Designing a nanobody against the UPF0435 protein EBB45_07845

The target, UPF0435 protein EBB45_07845 from Bacillaceae: MDLSKPSQENVVYIIEQMKEKLRMVNVDAMRSEHFTEEHYEDLLYLYEMVMKRDTFSPSEMQAIVTELGAFRK

The starting nanobody: QVQLVESGGGLVQAGGSLRLSCTASGRTSDISRLAWFRQAPGKERDRVSAILVQLGLTWYHDSVKGRFTISRDNAKNTVYLQMNSLKPEDTAVYYCAANGAGSGFGYKDFEYWGQGTQVTVSS

Predicted complex (target, then binder):
Amino acid sequence: MDLSKPSQENVVYIIEQMKEKLRMVNVDAMRSEHFTEEHYEDLLYLYEMVMKRDTFSPSEMQAIVTELGAFRK
Amino acid sequence: QVQLVESGGGLVQAGGSLRLSCTASGRTSDISRLAWFRQAPGKERDRVSAILVQLGLTWYHDSVKGRFTISRDNAKNTVYLQMNSLKPEDTAVYYCAANGAGSGFGYKDFEYWGQGTQVTVSS
């Protein structure tokens, strides 16, 4: 997947990968339809930071959800 | 309001190392992110590295991965950029920047900026 190019397909991919990594299911903040290309560079930045780590504490997960909230439509 | 002061720049031979420091003062509780940017002559400011203050999560531009390390000393309100294996293309003015939660990560989204510190790498 070439994530250097903004697209709605890439937005969905990024969000779904973060959901899987954080082991989050049905969290409102992580529903991909709430995100668009408008904040693509920000989403990619957060994606890269999240994917670099293997595990997260509950407080770390909450902080990531808060960061994502700024980028919802 | 927050003030950021950089230090640690200078002239170094290729292959050498420098450690940059960025010390924050003022309303530092408003900061959720600290980042290093650099600007080479005639170029735009590029994001080099960043740290999410609460999480300790870090990000590195591909051109510096494995060579640069960002770290933080919470007690001193200071963020460091350890730069190893320096190359002439690393020559730039390095800026420390900060913003709060709810902002983006682009250079336009950062509210607080330091004055910059010159790093020059000779071959």
């Amino acid at each position: 997947m070439d994530l250097s190019k903004p697209s709605q397909e890439n937005v969905v991919y990024i969000i779904e990968q973060m959901k899987e990594k954080l082991r989050m299911v049905n969290v409102d903040a992580m529903r991909s339809e709430h995100f668009t290309e408008e904040h693509y560079e920000d989403l990619l930045y957060l994606y890269e930071m999240v994917m670099k780590r293997d595990t997260f504490s509950p407080s770390e997960m909450q902080a990531i959800v808060t960061e994502l909230g700024a980028f919802r439509k | 309001q927050v003030q950021l002061v950089e230090s640690g720049g200078g002239l170094v031979q290729a292959g050498g190392s420098l450690r940059l420091s960025c010390t924050a003062s003022g309303r530092t509780s408003d900061i959720s992110r600290l980042a290093w940017f650099r600007q080479a002559p005639g170029k735009e400011r590029d994001r080099v590295s960043a740290i999410l203050v609460q999480l300790g999560l870090t990000w590195y531009h591909d051109s510096v991965k494995g060579r640069f390390t960002i770290s933080r000393d919470n007690a001193k309100n200071t963020v460091y950029l350890q730069m190893n294996s320096l190359k002439p293309e690393d020559t730039a003015v390095y800026y420390c920047a900060a913003n709060g939660a709810g902002s983006g990560f682009g250079y336009k989204d950062f509210e607080y900026w330091g004055q910059g510190t010159q790093v020059t790498v000779s071959s």

The site is mostly helical. The target's Tyr45, Leu46, Met49, Ile64 and Phe71 offer greasy surface among the acidic Asp42, Glu48, Glu60 and Glu67, with Lys52 and a loop bearing Arg53 and Phe56 alongside. The nanobody engages it mainly through CDR2, along with Arg33 in CDR1 and Phe105 in CDR3. Numbering runs sequentially along each chain, not by an antibody scheme. All structures and binding effects here are computed, not measured in a laboratory.

1. The first candidate combines Thr58Tyr in CDR2 with Phe105Leu in CDR3, and the predicted effect is negative. Thr58 hydrogen-bonds to the target's Lys52, while Phe105 lies against its Asp42, Tyr45, Leu46 and Phe71. The candidate cannot be placed reliably, so its contacts are unknown.

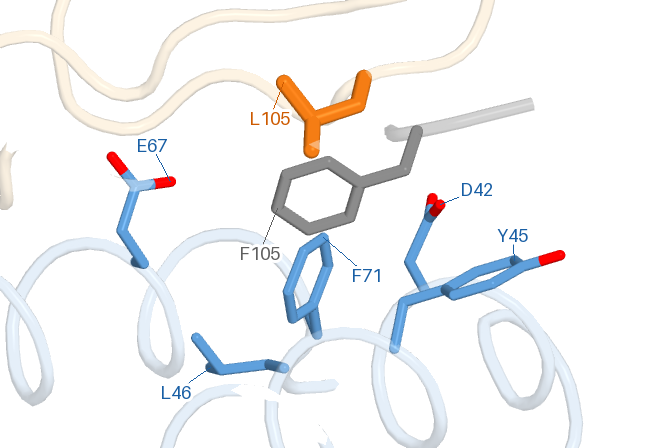
Phe105Leu near the target's Asp42, Tyr45, Leu46 and Phe71, with the old side chain gray, the new one orange and target residues blue. The close-ups each come from a single predicted structure, whose polar contacts are dashed; a bond that most other predictions lack is treated as absent in the text.

2. Phe105Leu alone is predicted to be damaging. Again no dependable binding mode emerges. Leucine keeps the greasy character but may fill the ring's place too poorly to hold this arrangement.

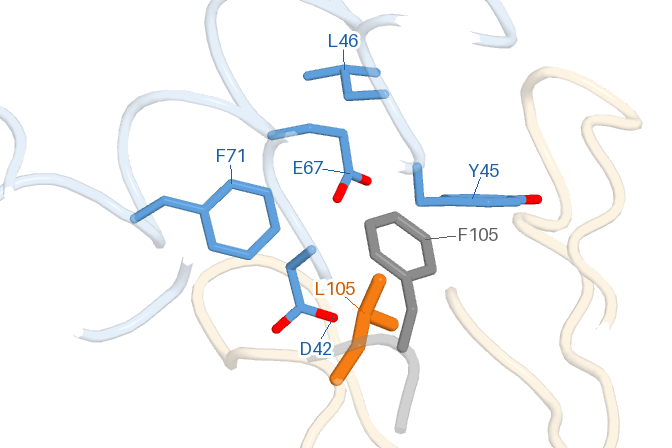
Phe105Leu beside the target's Asp42, Tyr45, Leu46, Glu67 and Phe71.

3. With Phe105Arg, the modelled interaction gets stronger. The arginine only grazes the target's Phe71, and the binder's Tyr107 takes over the backbone hydrogen bond and packing with the target's Asp42. The binder's Asp109 also no longer sits near that like charge. The benefit probably comes from this rearrangement, and the candidate becomes the best design so far.

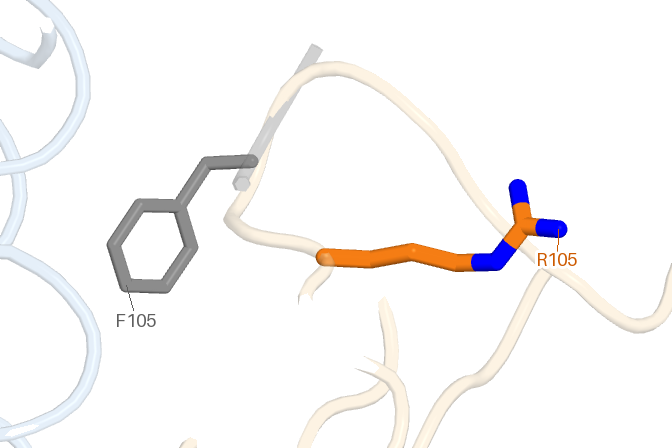
Phe105Arg, with the old binder laid onto the new pose and no target residue near enough to draw.

4. Leu55Thr in CDR2 is predicted to be advantageous. Threonine keeps the backbone hydrogen bond to the target's Arg53 and the contact with Glu60, but leaves Ala63, while the binder's Leu57 regains the target's Phe56. A smaller, more polar residue may sit more comfortably beside a carboxylate. The change is kept.

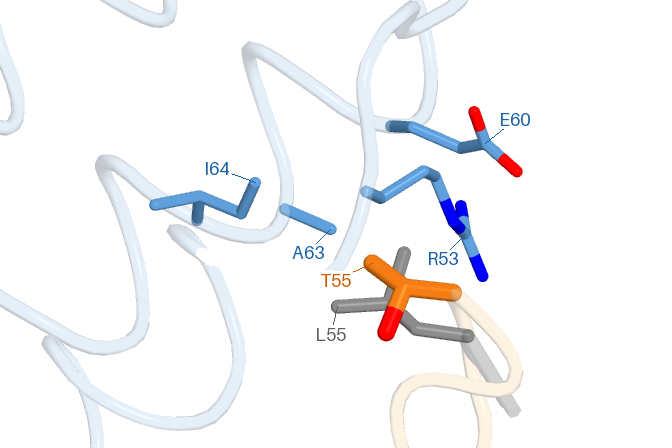
Leu55Thr among the target's Arg53, Glu60, Ala63 and Ile64.

5. Tyr107Trp in CDR3 is predicted to be tolerated, with no clear gain. Like tyrosine, tryptophan hydrogen-bonds to the target's Asp42 and Glu67 and covers Tyr45 and Met49, though it loses packing against Asp42 and Phe71. Another aromatic donor seems to serve, but tyrosine stays.

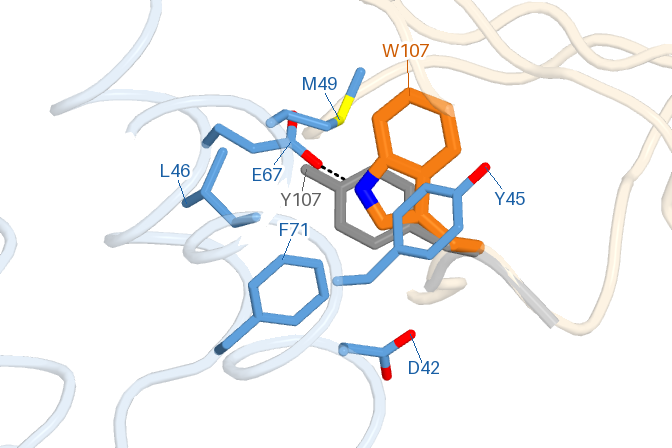
Tyr107Trp with the target's Asp42, Tyr45, Met49, Glu67 and Phe71.

6. For Arg33Lys in CDR1 together with Thr58Tyr, the predicted effect is strongly negative. Lysine retains the salt bridge to the target's Glu67. Position 58 trades its backbone hydrogen bond to the target's Lys52 for packing, and the binder's Ala50 leaves the target's Tyr45. Either change could contribute.

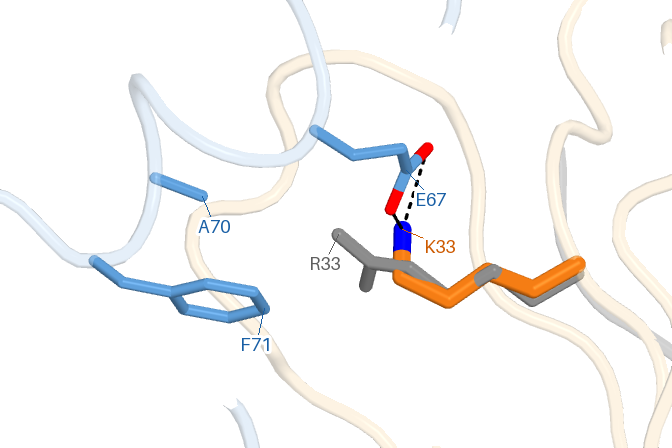
Arg33Lys near the target's Glu67, Ala70 and Phe71.

7. Arg33Lys by itself makes the modelled interaction weaker. The salt bridge to the target's Glu67 survives and packing there even increases, so the contacts do not explain the loss. The milder decline suggests that Thr58Tyr added to the damage in the previous candidate.

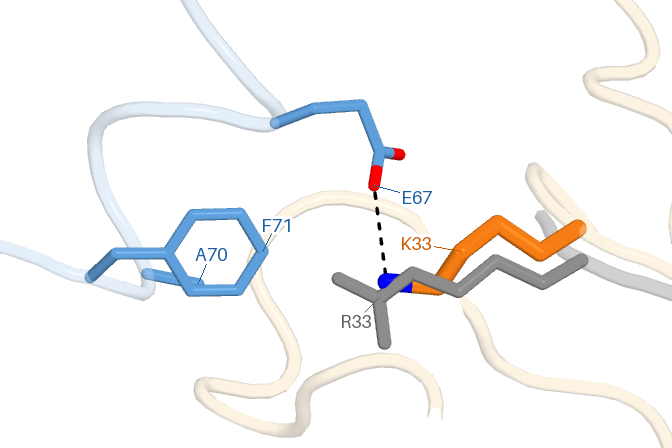
Arg33Lys with the target's Glu67, Ala70 and Phe71.

8. Thr58Leu with Tyr107Glu is predicted to be severely damaging, and no trustworthy pose remains. Glutamate would replace a well-packed ring with a negative charge near the target's Asp42 and Glu67. That is a plausible cause, although the change at 58 may share the blame.

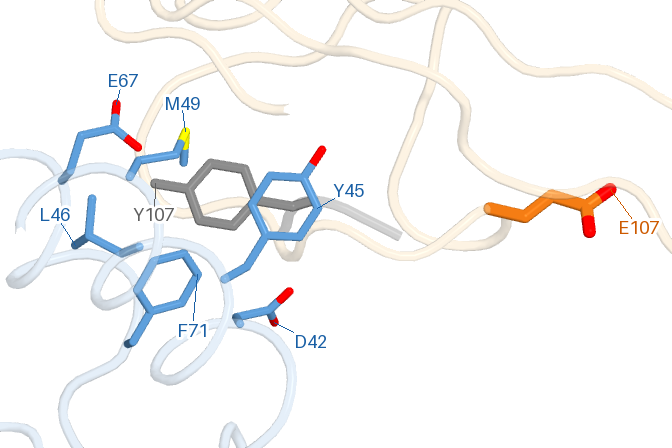
Tyr107Glu, laid onto the earlier design's pose, near the target's Asp42, Tyr45, Met49, Glu67 and Phe71.

9. Changing CDR1 with Ser32Ala and Arg33Ile leaves the modelled interaction much weaker. Position 32 only brushes the target's Glu67, before and after. Isoleucine gives up the salt bridge to that glutamate for glancing contact with Tyr45 and Met49, and the binder's Tyr107 slips off the target's Met49. The lost charge pair may matter, but it is not tested alone here.

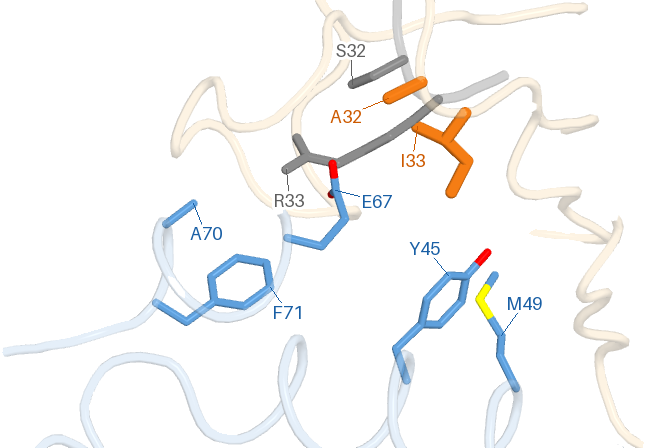
Ser32Ala and Arg33Ile near the target's Tyr45, Met49, Glu67, Ala70 and Phe71.

10. Arg33His with Trp59Asp in CDR2 leaves predicted binding about level. Histidine makes no lasting contact, so the salt bridge to the target's Glu67 goes. Aspartate loses tryptophan's hydrogen bond to the target's Glu48, but bonds to Tyr45 and forms a salt bridge with Lys52. One charge pair may compensate for the other; neither change is kept.

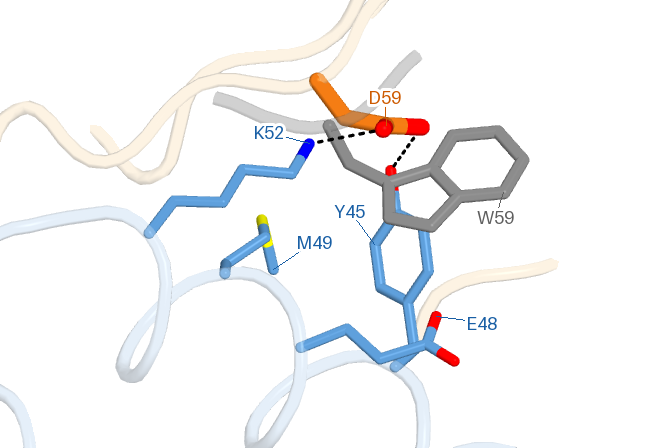
Trp59Asp with the target's Tyr45, Glu48, Met49 and Lys52.

11. Ser103Thr and Gly104Arg come together in CDR3, and the predicted effect is positive. Neither original residue holds a steady contact. Both replacements now skim the target's Ala70, the arginine also reaching Arg72, and the binder's Leu52 settles against the target's Glu67. Such light contacts do not show which change helps, and both are carried forward.

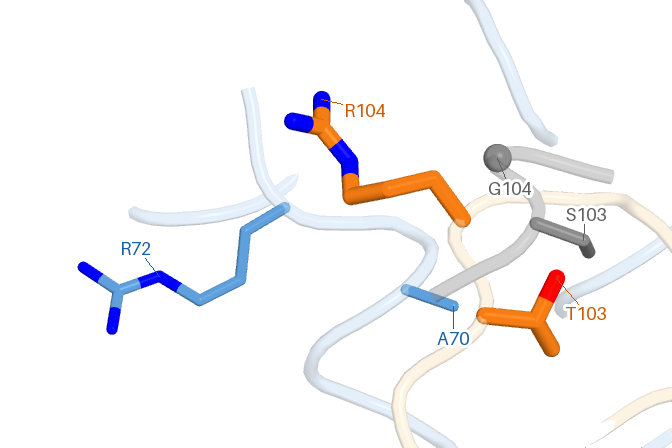
Ser103Thr and Gly104Arg beside the target's Ala70 and Arg72.

12. With Tyr107Phe, the modelled interaction gets weaker. The ring keeps its packing and the backbone still bonds to the target's Asp42, but without the hydroxyl the hydrogen bond to Glu67 disappears. Since tryptophan retains that bond and is tolerated, a donor here appears to matter.

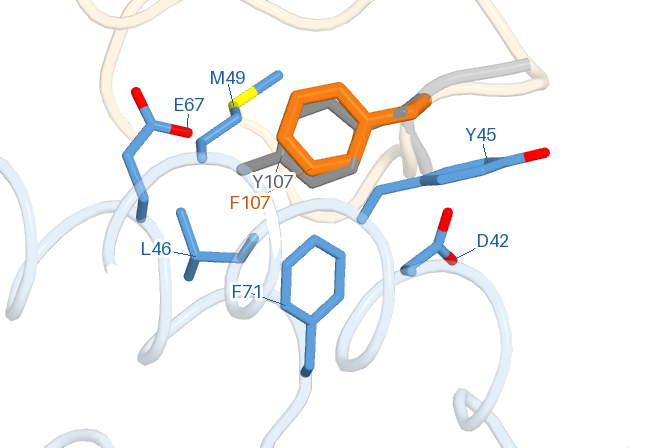
Tyr107Phe among the target's Asp42, Tyr45, Met49, Glu67 and Phe71.

13. Thr55Leu with Lys108Phe in CDR3 is predicted to be highly damaging. Leucine adds contact with the target's Ala63 and Ile64, but the binder's Leu57 loses Ile64. Phenylalanine exchanges a salt bridge to the target's Glu41 for packing against Glu41, Asp42 and Tyr45. Undoing the earlier gain at 55 and putting a nonpolar ring beside carboxylates could both be costly.

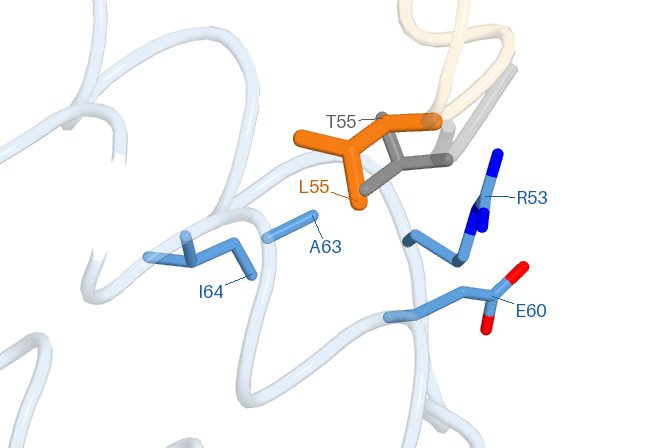
Thr55Leu with the target's Arg53, Glu60, Ala63 and Ile64.

14. Pairing Thr55Leu with Tyr107Glu has a strongly negative predicted effect. The complex is too uncertain to read contacts from. Both candidates carrying Glu107 behave this way, consistent with repulsion from the target's Asp42 and Glu67, though neither isolates the change.

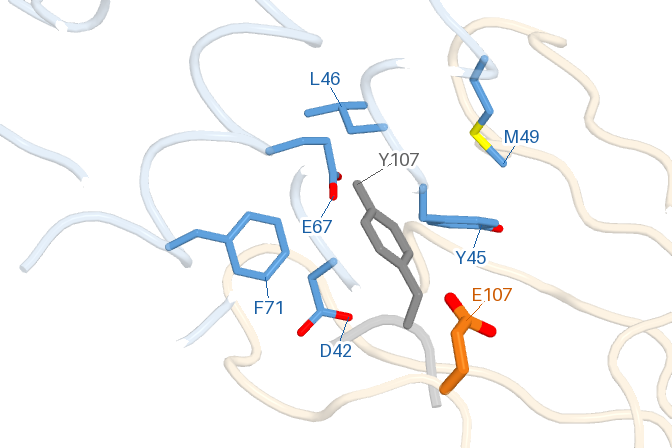
Tyr107Glu near the target's Asp42, Tyr45, Met49, Glu67 and Phe71.

15. Thr55Trp and Leu57Glu in CDR2 make the modelled interaction far weaker, leaving no credible placement. Leu57 nestles among the target's Met49, Val50, Arg53, Phe56 and Ile64, a largely greasy setting where a carboxylate would be costly to bury. Tryptophan may also crowd the spot that threonine occupies.

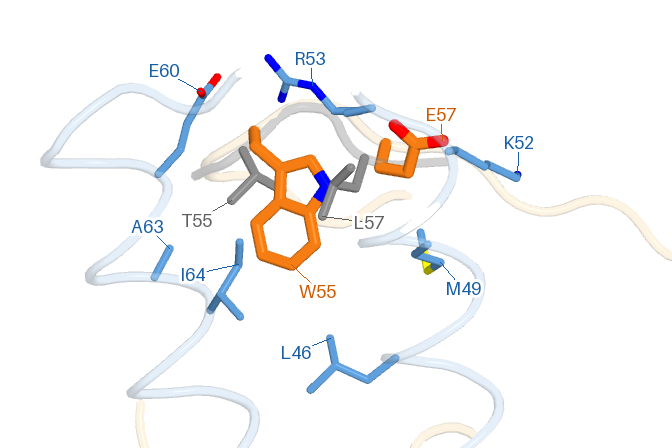
Thr55Trp and Leu57Glu near the target's Met49, Lys52, Arg53, Glu60 and Ile64.

16. For Leu52Met with Gly56Ala, both in CDR2, the predicted effect is negative. Methionine stays on the target's Glu67 but moves from Met49 to Ala63 and Ile64. Alanine, like glycine, hardly meets the target's Arg53. The shifted packing or reduced backbone freedom could be responsible.

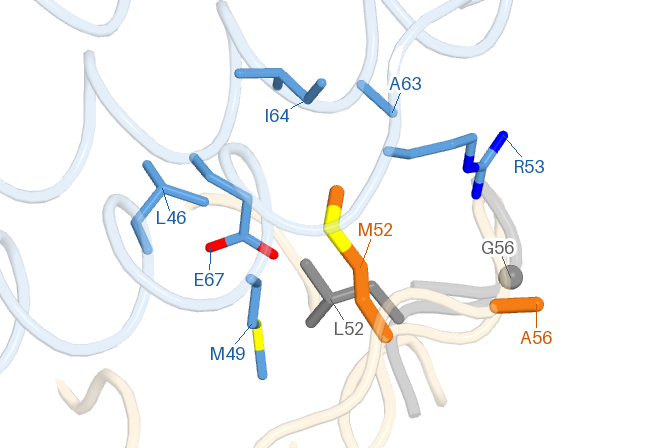
Leu52Met and Gly56Ala with the target's Met49, Arg53, Ala63, Ile64 and Glu67.

17. Thr103Val with Tyr107Pro is predicted to be very damaging. Valine remains at the fringe of the target's Ala70. Proline, with neither an amide hydrogen nor a hydroxyl, loses both of tyrosine's hydrogen bonds and rests only on the target's Glu41 and Asp42. The binder's Lys108 also loses its salt bridge to Glu41. Proline is the likelier culprit.

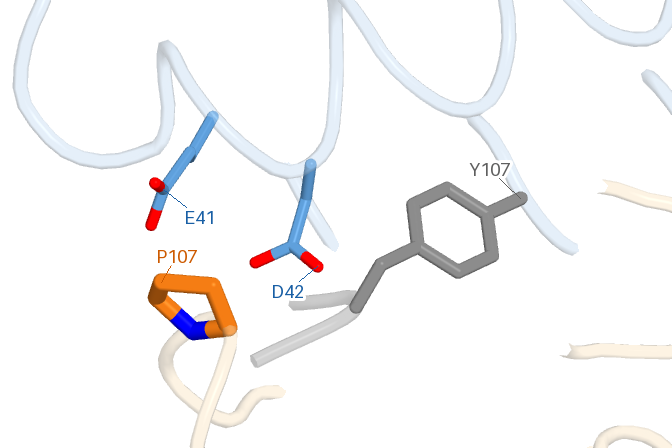
Tyr107Pro, with the old binder laid onto the new pose, beside the target's Glu41 and Asp42.

18. With Gln54Asn in CDR2 and Gly106Arg in CDR3, the modelled interaction gets stronger. The shorter asparagine eases off the target's Ala63, which the binder's Thr55 now contacts. Where glycine scarcely reaches the target's Asp42, arginine packs against it and forms a salt bridge. That pairing is the more obvious explanation, although the changes are not separated, and both are kept.

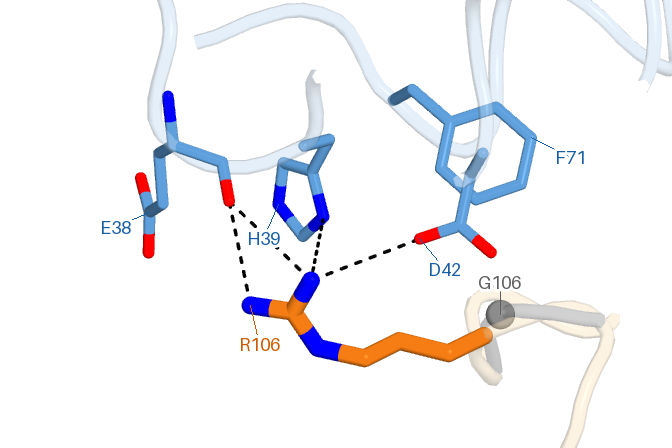
Gly106Arg near the target's Glu38, His39, Asp42 and Phe71.

This last candidate is the best overall, carrying Gln54Asn, Leu55Thr, Ser103Thr, Gly104Arg, Phe105Arg and Gly106Arg. Its interface is modelled with confidence, and its predicted binding is far better than that of the starting nanobody.

The final sequence: QVQLVESGGGLVQAGGSLRLSCTASGRTSDISRLAWFRQAPGKERDRVSAILVNTGLTWYHDSVKGRFTISRDNAKNTVYLQMNSLKPEDTAVYYCAANGAGTRRRYKDFEYWGQGTQVTVSS

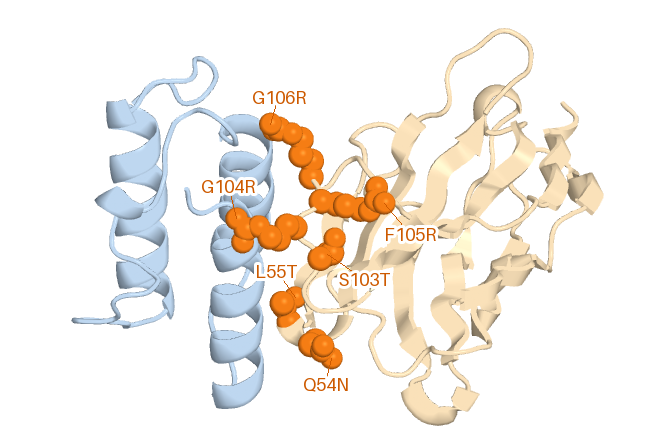
The final complex, with the target pale blue, the binder pale orange and side chains that differ from the start as orange spheres.

The predictions favor a binder that covers the target's greasy helical surface and supplies positive charges and hydrogen-bond donors to the surrounding acids. In CDR3, position 107 does best as an aromatic donor, tyrosine or tryptophan, lying on the target's Tyr45 and bonding to Asp42 and Glu67. The binder's Arg106 pairs with Asp42, and its Arg104 ends up bonding to the target backbone at Gly69 and Arg72. Arginine is also favored at 105, apparently indirectly.

In CDR2, the favored design has leucines at 52 and 57 and tryptophan at 59 around the target's Met49, with a small threonine at 55 whose backbone bonds to the target's Arg53. In CDR1, arginine at 33 is preferred to lysine opposite the target's Glu67, though that bridge can be lost without clear cost when Asp59 pairs with the target's Lys52.

The predictions argue against leucine at 105 in the starting loop, leucine at 55 and a ring without a donor at 107. With less certainty, because these changes come only in pairs, they also disfavor glutamate at 57 or 107, proline at 107, tryptophan at 55, tyrosine or leucine at 58, and phenylalanine in place of Lys108.